# Fitting a minibinder to a FERM domain surface

This site on FERM domain-containing protein 4B-like, from Euteleostomi, poses a problem of mixed chemistry. Its helices display aliphatic and aromatic side chains among lysines and glutamates, beside a loop with exposed polar groups. A binder has to cover the greasy parts without stranding the polar ones.

Target sequence: MTEGRLCQVQLLEDRKLELLVQQRLLSYELLDLVSSHFNLKEKEFFGIAFCDDNGQRKWLQMDRRVLEHDFSKKSGPIALNFLVRFYLESITQLKDITTVELFFLNAKSAVYNGIIEVESENVFKLAANALQEAKGDYTR

Starting minibinder, 63 residues: GPTIEEDLERLRLILRLSREHAALVTSTDAFKSMSPGEQRRIERFLQGDIDDAEREIAAVLAQ

Predicted starting complex, target first:
């Protein structure tokens, strides 16, 4: 028997998307649903994050089921965050205005949460390497 | 593909938002409390986005 879990996906503003997530749902399918909400085409730069019981932030693995991740065991809806995961060497490489707006909302939110973009260039280089590895996993 | 005008619209948005983000970051107490060396490093990153947008706009206008 598959049992669904209520999830709240924090969007890049104060809005949340509330979803009943079934056991069979894959993480990339959840990303697709959230991306459709924004009419976002360049979804490859985004991910969905959660916190585990130790308070460590982790990414949903796109080829795994959402409910197979080690979420906090507290009761209530599973808290998820829709965030930029992979950055480009230059933001001018983004092709859609929607993507540009979401990148800057992500950066603005980080500043208000006390995170300065001091590591953005390092994040770009690390994110580019991670994107290459993820694409290699898909082609295998 | 995108027209020249569509490319300019996108790039000009990037330029405006990059300038606004630079102003936001440098106005924070966290930034102001950093050493001059760290401030310079952050300012170079912020200026890089601005410079990239200006360069791409110039390239589109030269076509």

All structures and binding effects described here are predicted, and none are measured. Each mutant is made from the best design so far, the template, and compared with it. Substitutions are always in the binder.

## 1. Ala62→Arg

Ala62, near the end of helix 3, has no stable contact with the target. As a variant of the template, Ala62→Arg is a weaker predicted binder. It cannot be placed reliably on the target, and the contacts do not explain why.

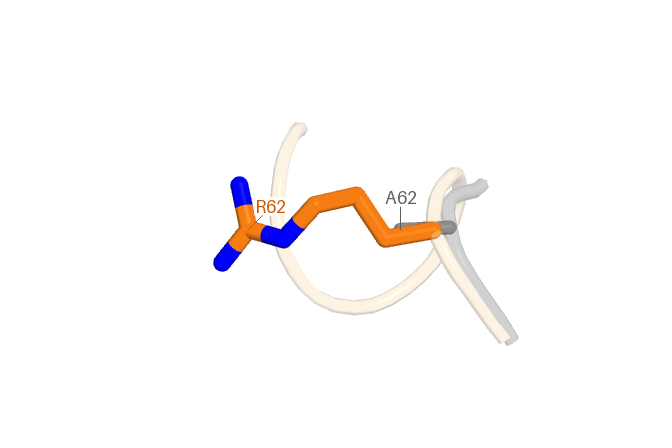
Ala62→Arg, with the old side chain gray and the new one orange; target residues, blue in the close-ups, are too distant to appear here. Here and below, any dashes link polar atoms that lie close in one sampled model; some don't hold up in repeat predictions, and the text doesn't count them.

## 2. Thr28→Ile/Glu56→Gln

Thr28, in a loop, grazes target Val111 and Ile116, while Glu56 on helix 3 rests against target Thr92. With both substitutions, the binder likely ranks below the template. No clear binding mode emerges, and either change could be responsible.

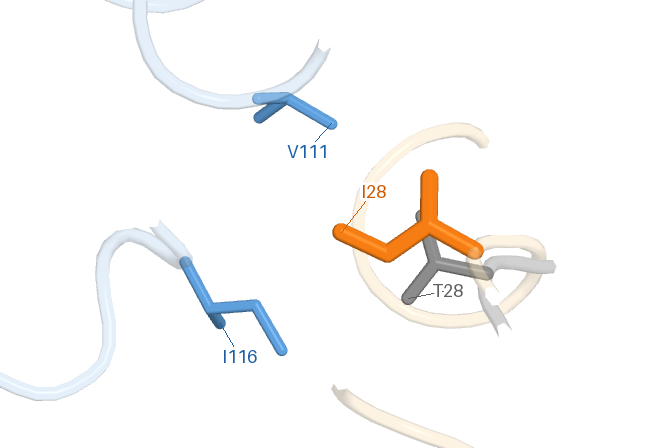
Thr28→Ile, overlaid on the template's pose, with target Val111 and Ile116.

## 3. Glu9→Met

Glu9 on helix 1 lies against target Ile97. Once methionine is introduced, the modelled interaction weakens. The binder's placement becomes uncertain. Methionine looks a natural partner for isoleucine, but glutamate may serve better by offering its methylenes while keeping a charged tip in water.

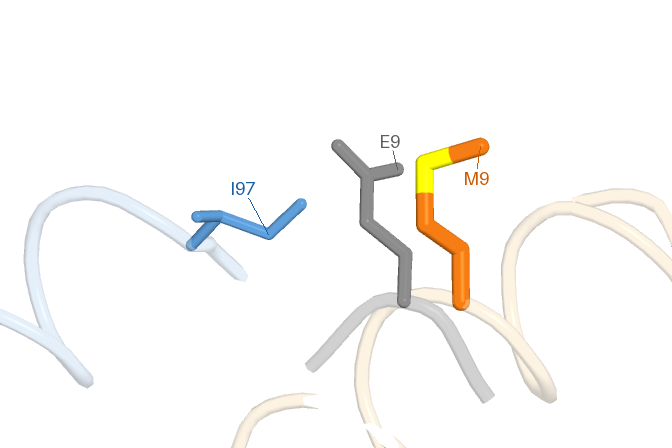
Glu9→Met beside target Ile97.

## 4. Glu38→Phe/Glu56→Leu

On helix 3, Glu38 has no lasting target contact, and Glu56 meets target Thr92. The computed verdict on this pair is reduced binding. There is no dependable complex to inspect, though trading two charges for hydrophobic groups may disfavor a partly exposed helix.

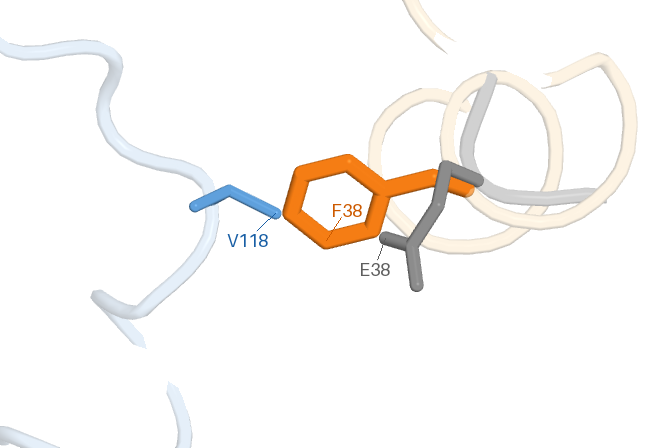
Glu38→Phe, overlaid on the template's pose, with target Val118.

## 5. Leu11→Gly/Leu13→Phe

On helix 1, Leu11 touches target Thr92, and Leu13 covers target Ile97 and Val100. In this model, the pair appears to leave the binder worse at binding. Its position is unresolved. Glycine could loosen the helix, or phenylalanine could fit poorly in leucine's place.

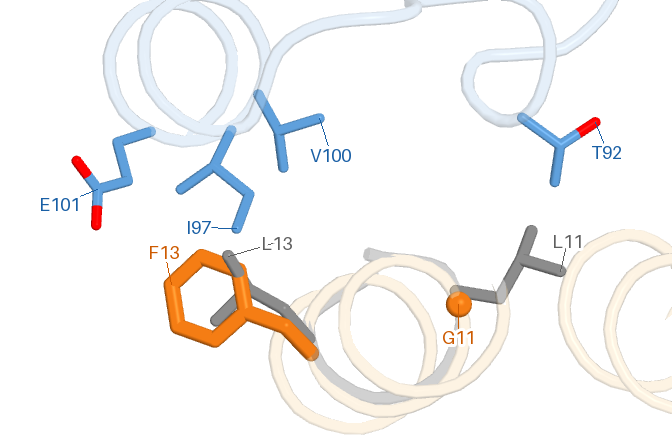
Leu11→Gly/Leu13→Phe, overlaid on the template's pose, with target Thr92, Ile97, Val100 and Glu101.

## 6. Leu17→Ile/Phe45→Leu

Leu17 on helix 1 leans on target Phe104, and Phe45 on helix 3 meets target Val118. The mutant shows poorer predicted binding. It finds no convincing orientation although both positions stay hydrophobic, which suggests that shape matters at one or both.

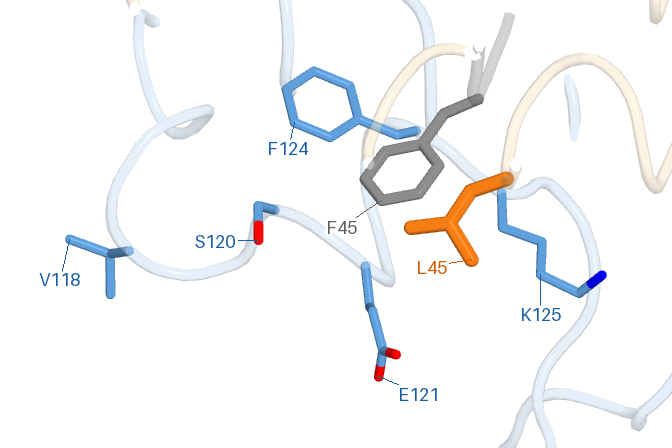
Phe45→Leu near target Val118, Ser120, Glu121, Phe124 and Lys125.

## 7. Leu17→Ala

Here Leu17, the partner of target Phe104, changes alone. This variant of the template is expected to be a weaker binder. No reliable arrangement is found, plausibly because a methyl group cannot cover the aromatic ring as leucine does.

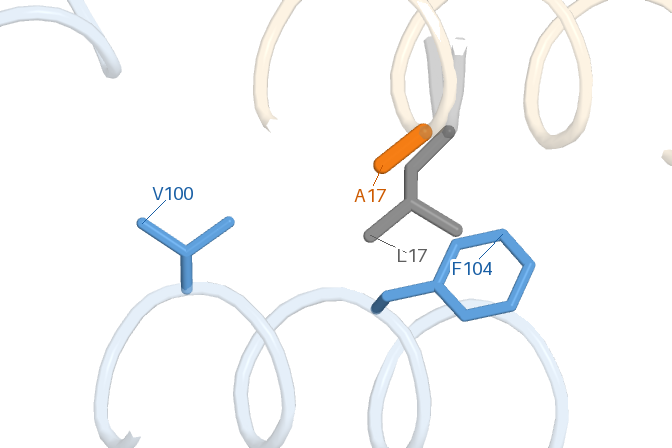
Leu17→Ala with target Val100 and Phe104.

## 8. Leu11→Glu/Ala53→Met

Leu11 sits against target Thr92, which Ala53 on helix 3 only brushes. With these substitutions, the binder likely ranks below the template. The docking is uncertain, and either added charge or added bulk near that threonine might be the cause.

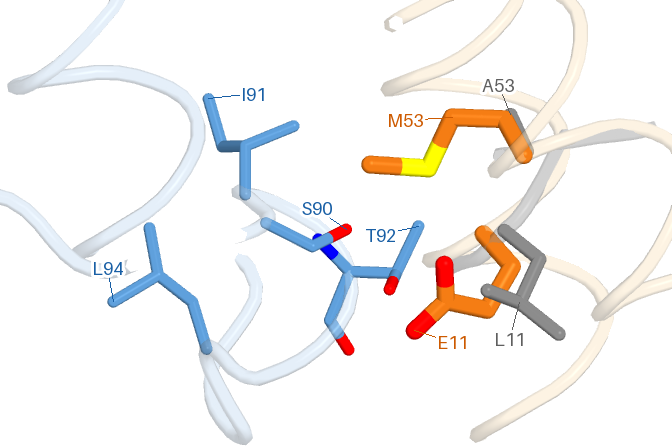
Leu11→Glu/Ala53→Met, overlaid on the template's pose, with target Ser90, Ile91, Thr92 and Leu94.

## 9. Asp29→Pro/Asp51→Glu

Neither Asp29, at the start of helix 2, nor Asp51, in helix 3, steadily touches the target. Once both are replaced, the predicted interaction strengthens greatly, and this mutant becomes the template.

The new residues also stay off the interface, but binder Phe45 moves from target Val118 to Phe124. Proline often suits a helix's first turn, and glutamate favors helices more than aspartate does, so the gain may come through the fold. Neither can be credited separately.

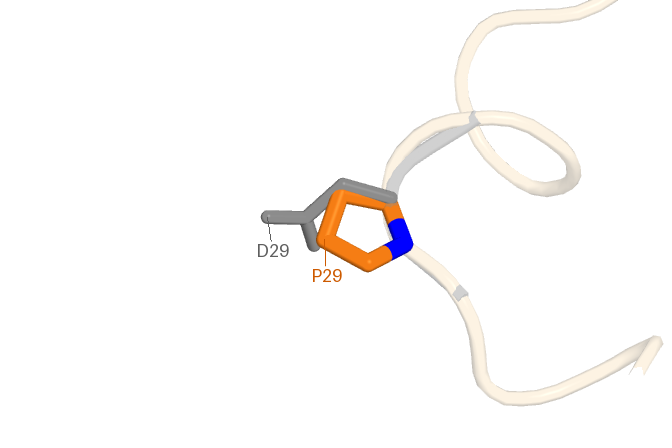
Asp29→Pro, with the old binder overlaid on the new pose and no target residue near enough to draw.

## 10. Arg10→His

Arg10 on helix 1 hydrogen-bonds to the backbone of target Thr92 and Leu94 and lies along target Lys95. The computed verdict on histidine is sharply reduced binding. The complex is no longer well defined. Histidine probably lacks the reach and the array of donors that let arginine hold this loop.

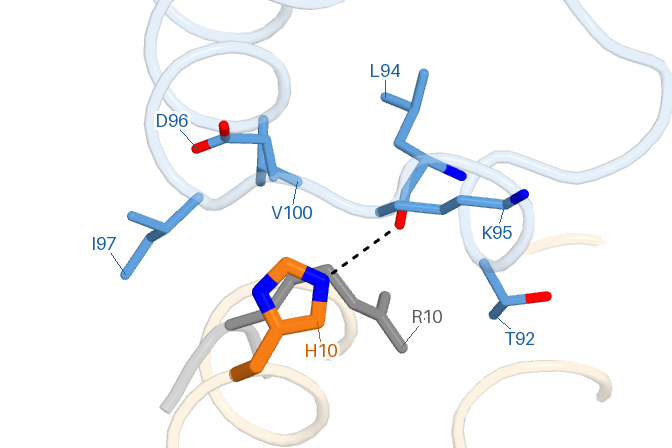
Arg10→His near target Thr92, Leu94, Lys95, Asp96 and Ile97.

## 11. Phe45→Arg/Asp52→Glu

Phe45 now contacts target Phe124, and Asp52 on helix 3 hydrogen-bonds to target Ser90. In this model, the pair appears to leave the binder far worse at binding. No trustworthy placement remains. Arginine may be unwelcome beside the ring, or the longer acid may overshoot the serine.

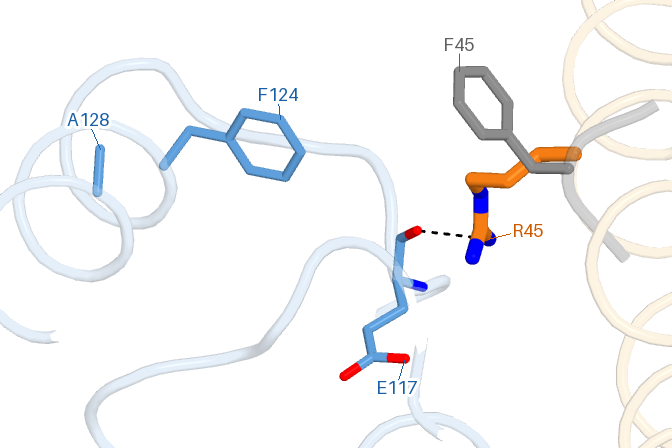
Phe45→Arg with target Glu117, Phe124 and Ala128.

## 12. Ser18→Phe/Glu56→Pro

Ser18 on helix 1 tucks against target Phe104, and Glu56 touches target Thr92. The mutant shows much poorer predicted binding. Its orientation is unsettled. A ring in serine's place could crowd the interface, while proline could kink helix 3.

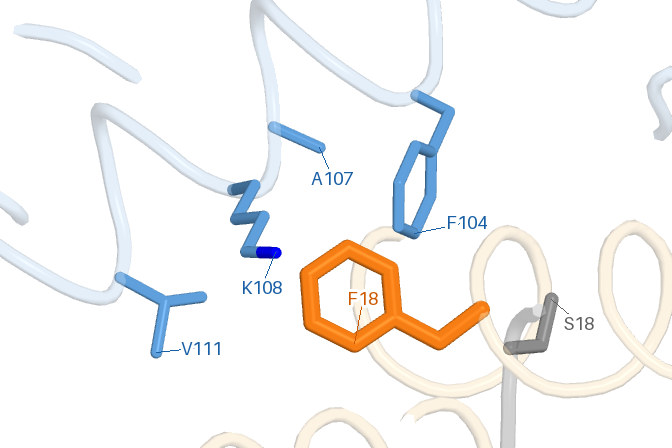
Ser18→Phe with target Phe104, Ala107, Lys108 and Val111.

## 13. Ile14→Ala/Val25→Ile

On helix 1, Ile14 nestles among target Ile91, Thr92 and Val100, whereas Val25 just reaches target Val111. This variant of the template is a far weaker predicted binder. It has no well-supported binding mode. A cavity at position 14 is the likelier explanation, although that substitution is not tested alone.

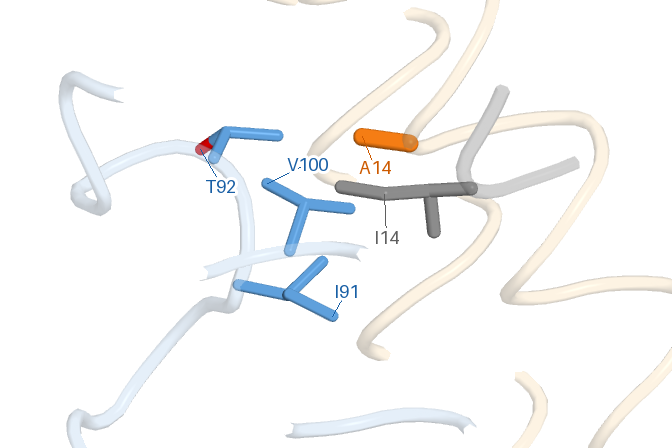
Ile14→Ala with target Ile91, Thr92 and Val100.

## 14. Arg10→Glu/Leu17→Val

Arg10 holds the target backbone at Thr92 and Leu94, and Leu17 covers target Phe104. With both substitutions, the binder likely ranks far below the template. Its placement is doubtful. Glutamate cannot donate arginine's hydrogen bonds and valine is shorter than leucine, so both may contribute.

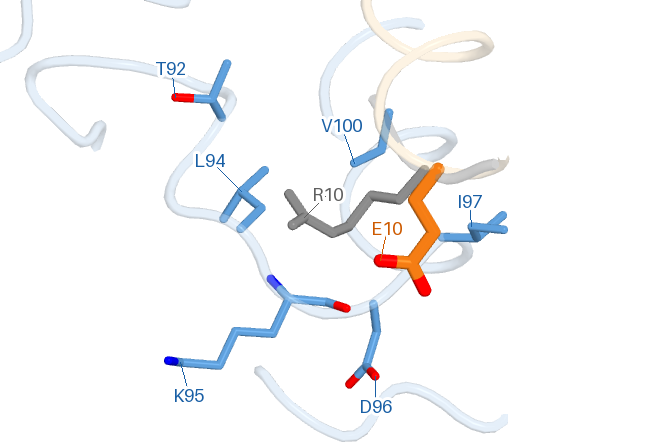
Arg10→Glu, overlaid on the template's pose, near target Thr92, Leu94, Lys95 and Asp96.

## 15. His21→Phe/Glu38→Val

His21 on helix 1 contacts target Phe104 and Ala107, while Glu38 has no regular target partner. Once the pair is introduced, the modelled interaction strengthens, and both substitutions are carried forward.

Phe21 keeps histidine's partners and adds target Lys108 and Val111. Val38 meets target Ser120, and binder Phe45 leaves target Phe124. The nonpolar ring plausibly suits this patch, including the lysine's aliphatic stem, but valine may share the credit.

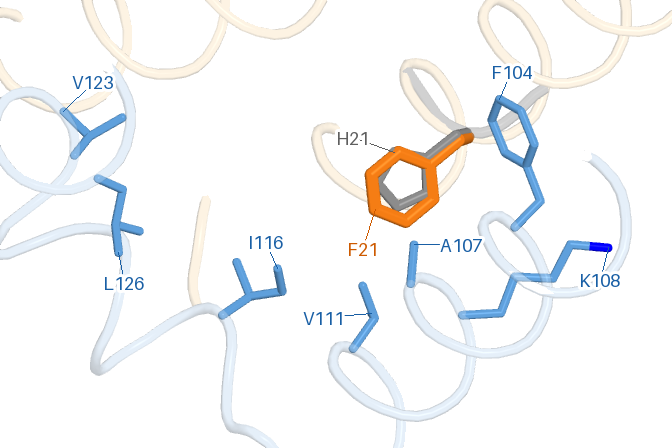
His21→Phe amid target residues including Phe104, Ala107, Lys108 and Val111.

## 16. Leu17→Phe/Val25→Ala

Leu17 still rests on target Phe104, and Val25 skims target Val111. The computed verdict is greatly reduced binding.

Phe17 reaches target Val100 and Glu101 as well as Phe104, and Ala25 keeps its glancing contact, but binder Phe21 loses target Lys108. The bulkier residue may disturb how helix 1 sits despite touching more, though an effect of Ala25 cannot be excluded.

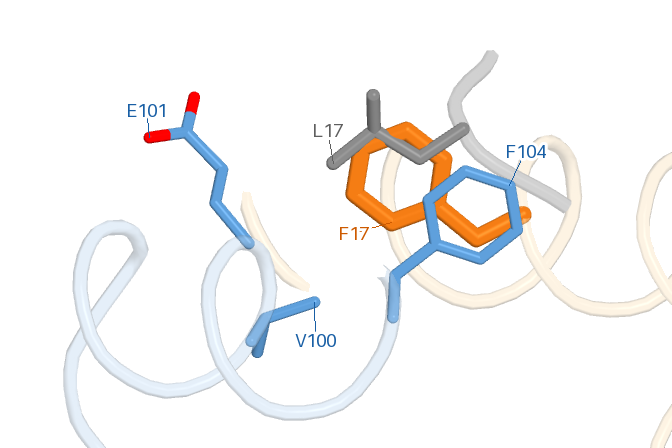
Leu17→Phe with target Val100, Glu101 and Phe104.

## 17. Phe45→Gly

In the current template, Phe45 has no persistent target contact. In this model, glycine appears to leave the binder better at binding, and the mutant becomes the template.

Gly45 only grazes target Phe124 and Lys125. Removing an idle ring may let helix 3 settle more comfortably. The earlier leucine and arginine retained bulk, came with other substitutions, and replaced a ring that still had a partner.

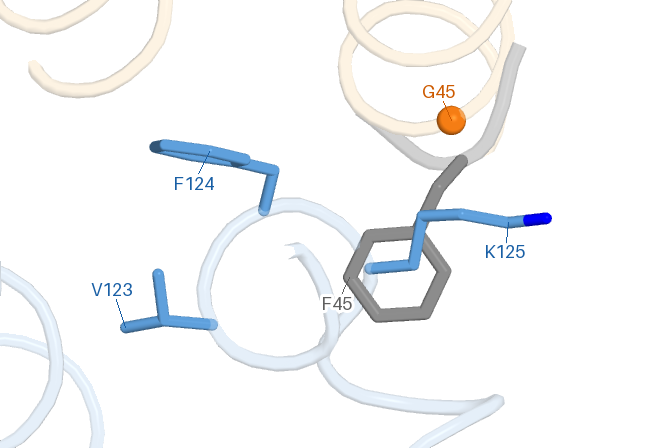
Phe45→Gly with target Val123, Phe124 and Lys125.

## 18. Phe21→Tyr/Arg41→Lys

Phe21 contacts target Phe104, Ala107, Lys108 and Val111, and Arg41 on helix 3 forms a salt bridge with target Glu121. The mutant shows essentially unchanged predicted binding, so the template stays.

The binder shifts: Tyr21 adds target Val123, and Lys41 lies against target Val118 instead of making the bridge. Binder Val25 and Ile42 meet target Ile116, and binder Gly48 gains a backbone hydrogen bond with target Asn122. Gains and losses seem to cancel.

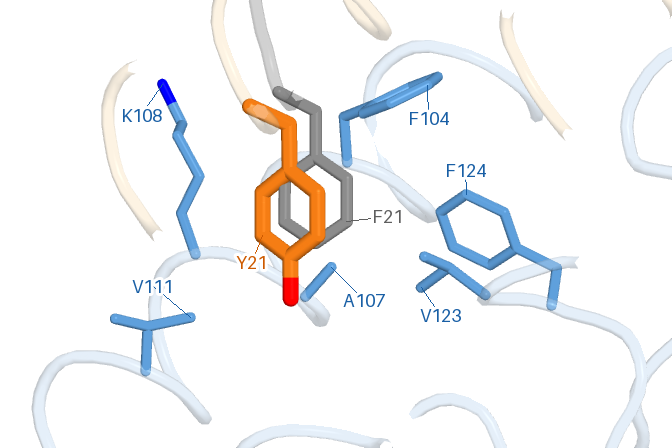
Phe21→Tyr with target Phe104, Ala107, Lys108, Val111, Val123 and Phe124.

## What the target wants

The best design is mutant 17, carrying His21→Phe/Asp29→Pro/Glu38→Val/Phe45→Gly/Asp51→Glu. It is predicted to bind far better than the starting design, with a confidently modelled interface.

Final sequence: GPTIEEDLERLRLILRLSREFAALVTSTPAFKSMSPGVQRRIERGLQGDIEDAEREIAAVLAQ

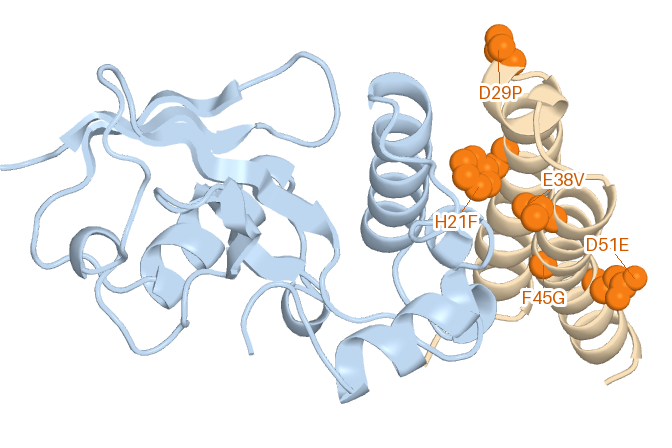
The final complex, with the target pale blue, the binder pale orange and side chains that differ from the start as orange spheres.

The predictions favor an interface carried by binder helix 1. They call for arginine at position 10 to hydrogen-bond to the target loop, and aliphatic side chains at 11, 13 and 14 over target Ile91, Thr92, Ile97 and Val100. Around target Phe104 they favor leucine at 17, a small residue at 18 and a six-membered aromatic ring at 21, with binder Leu24 extending the cover to target Lys108, Val111 and Tyr112.

Helix 3 supplies polar residues, with Arg41, Asp52 and Glu56 meeting target Glu121, Ser90 and Thr92 respectively. Glycine is favored at 45 once the ring there is idle, and binder Pro29 with Glu51 helps from outside the interface.

The clearest changes to avoid are shortening binder Arg10 or Leu17, making Glu9 hydrophobic and, for unexplained reasons, putting arginine at 62. Paired substitutions argue more tentatively against shrinking Ile14, replacing Glu56, or adding bulk at 17 or 18.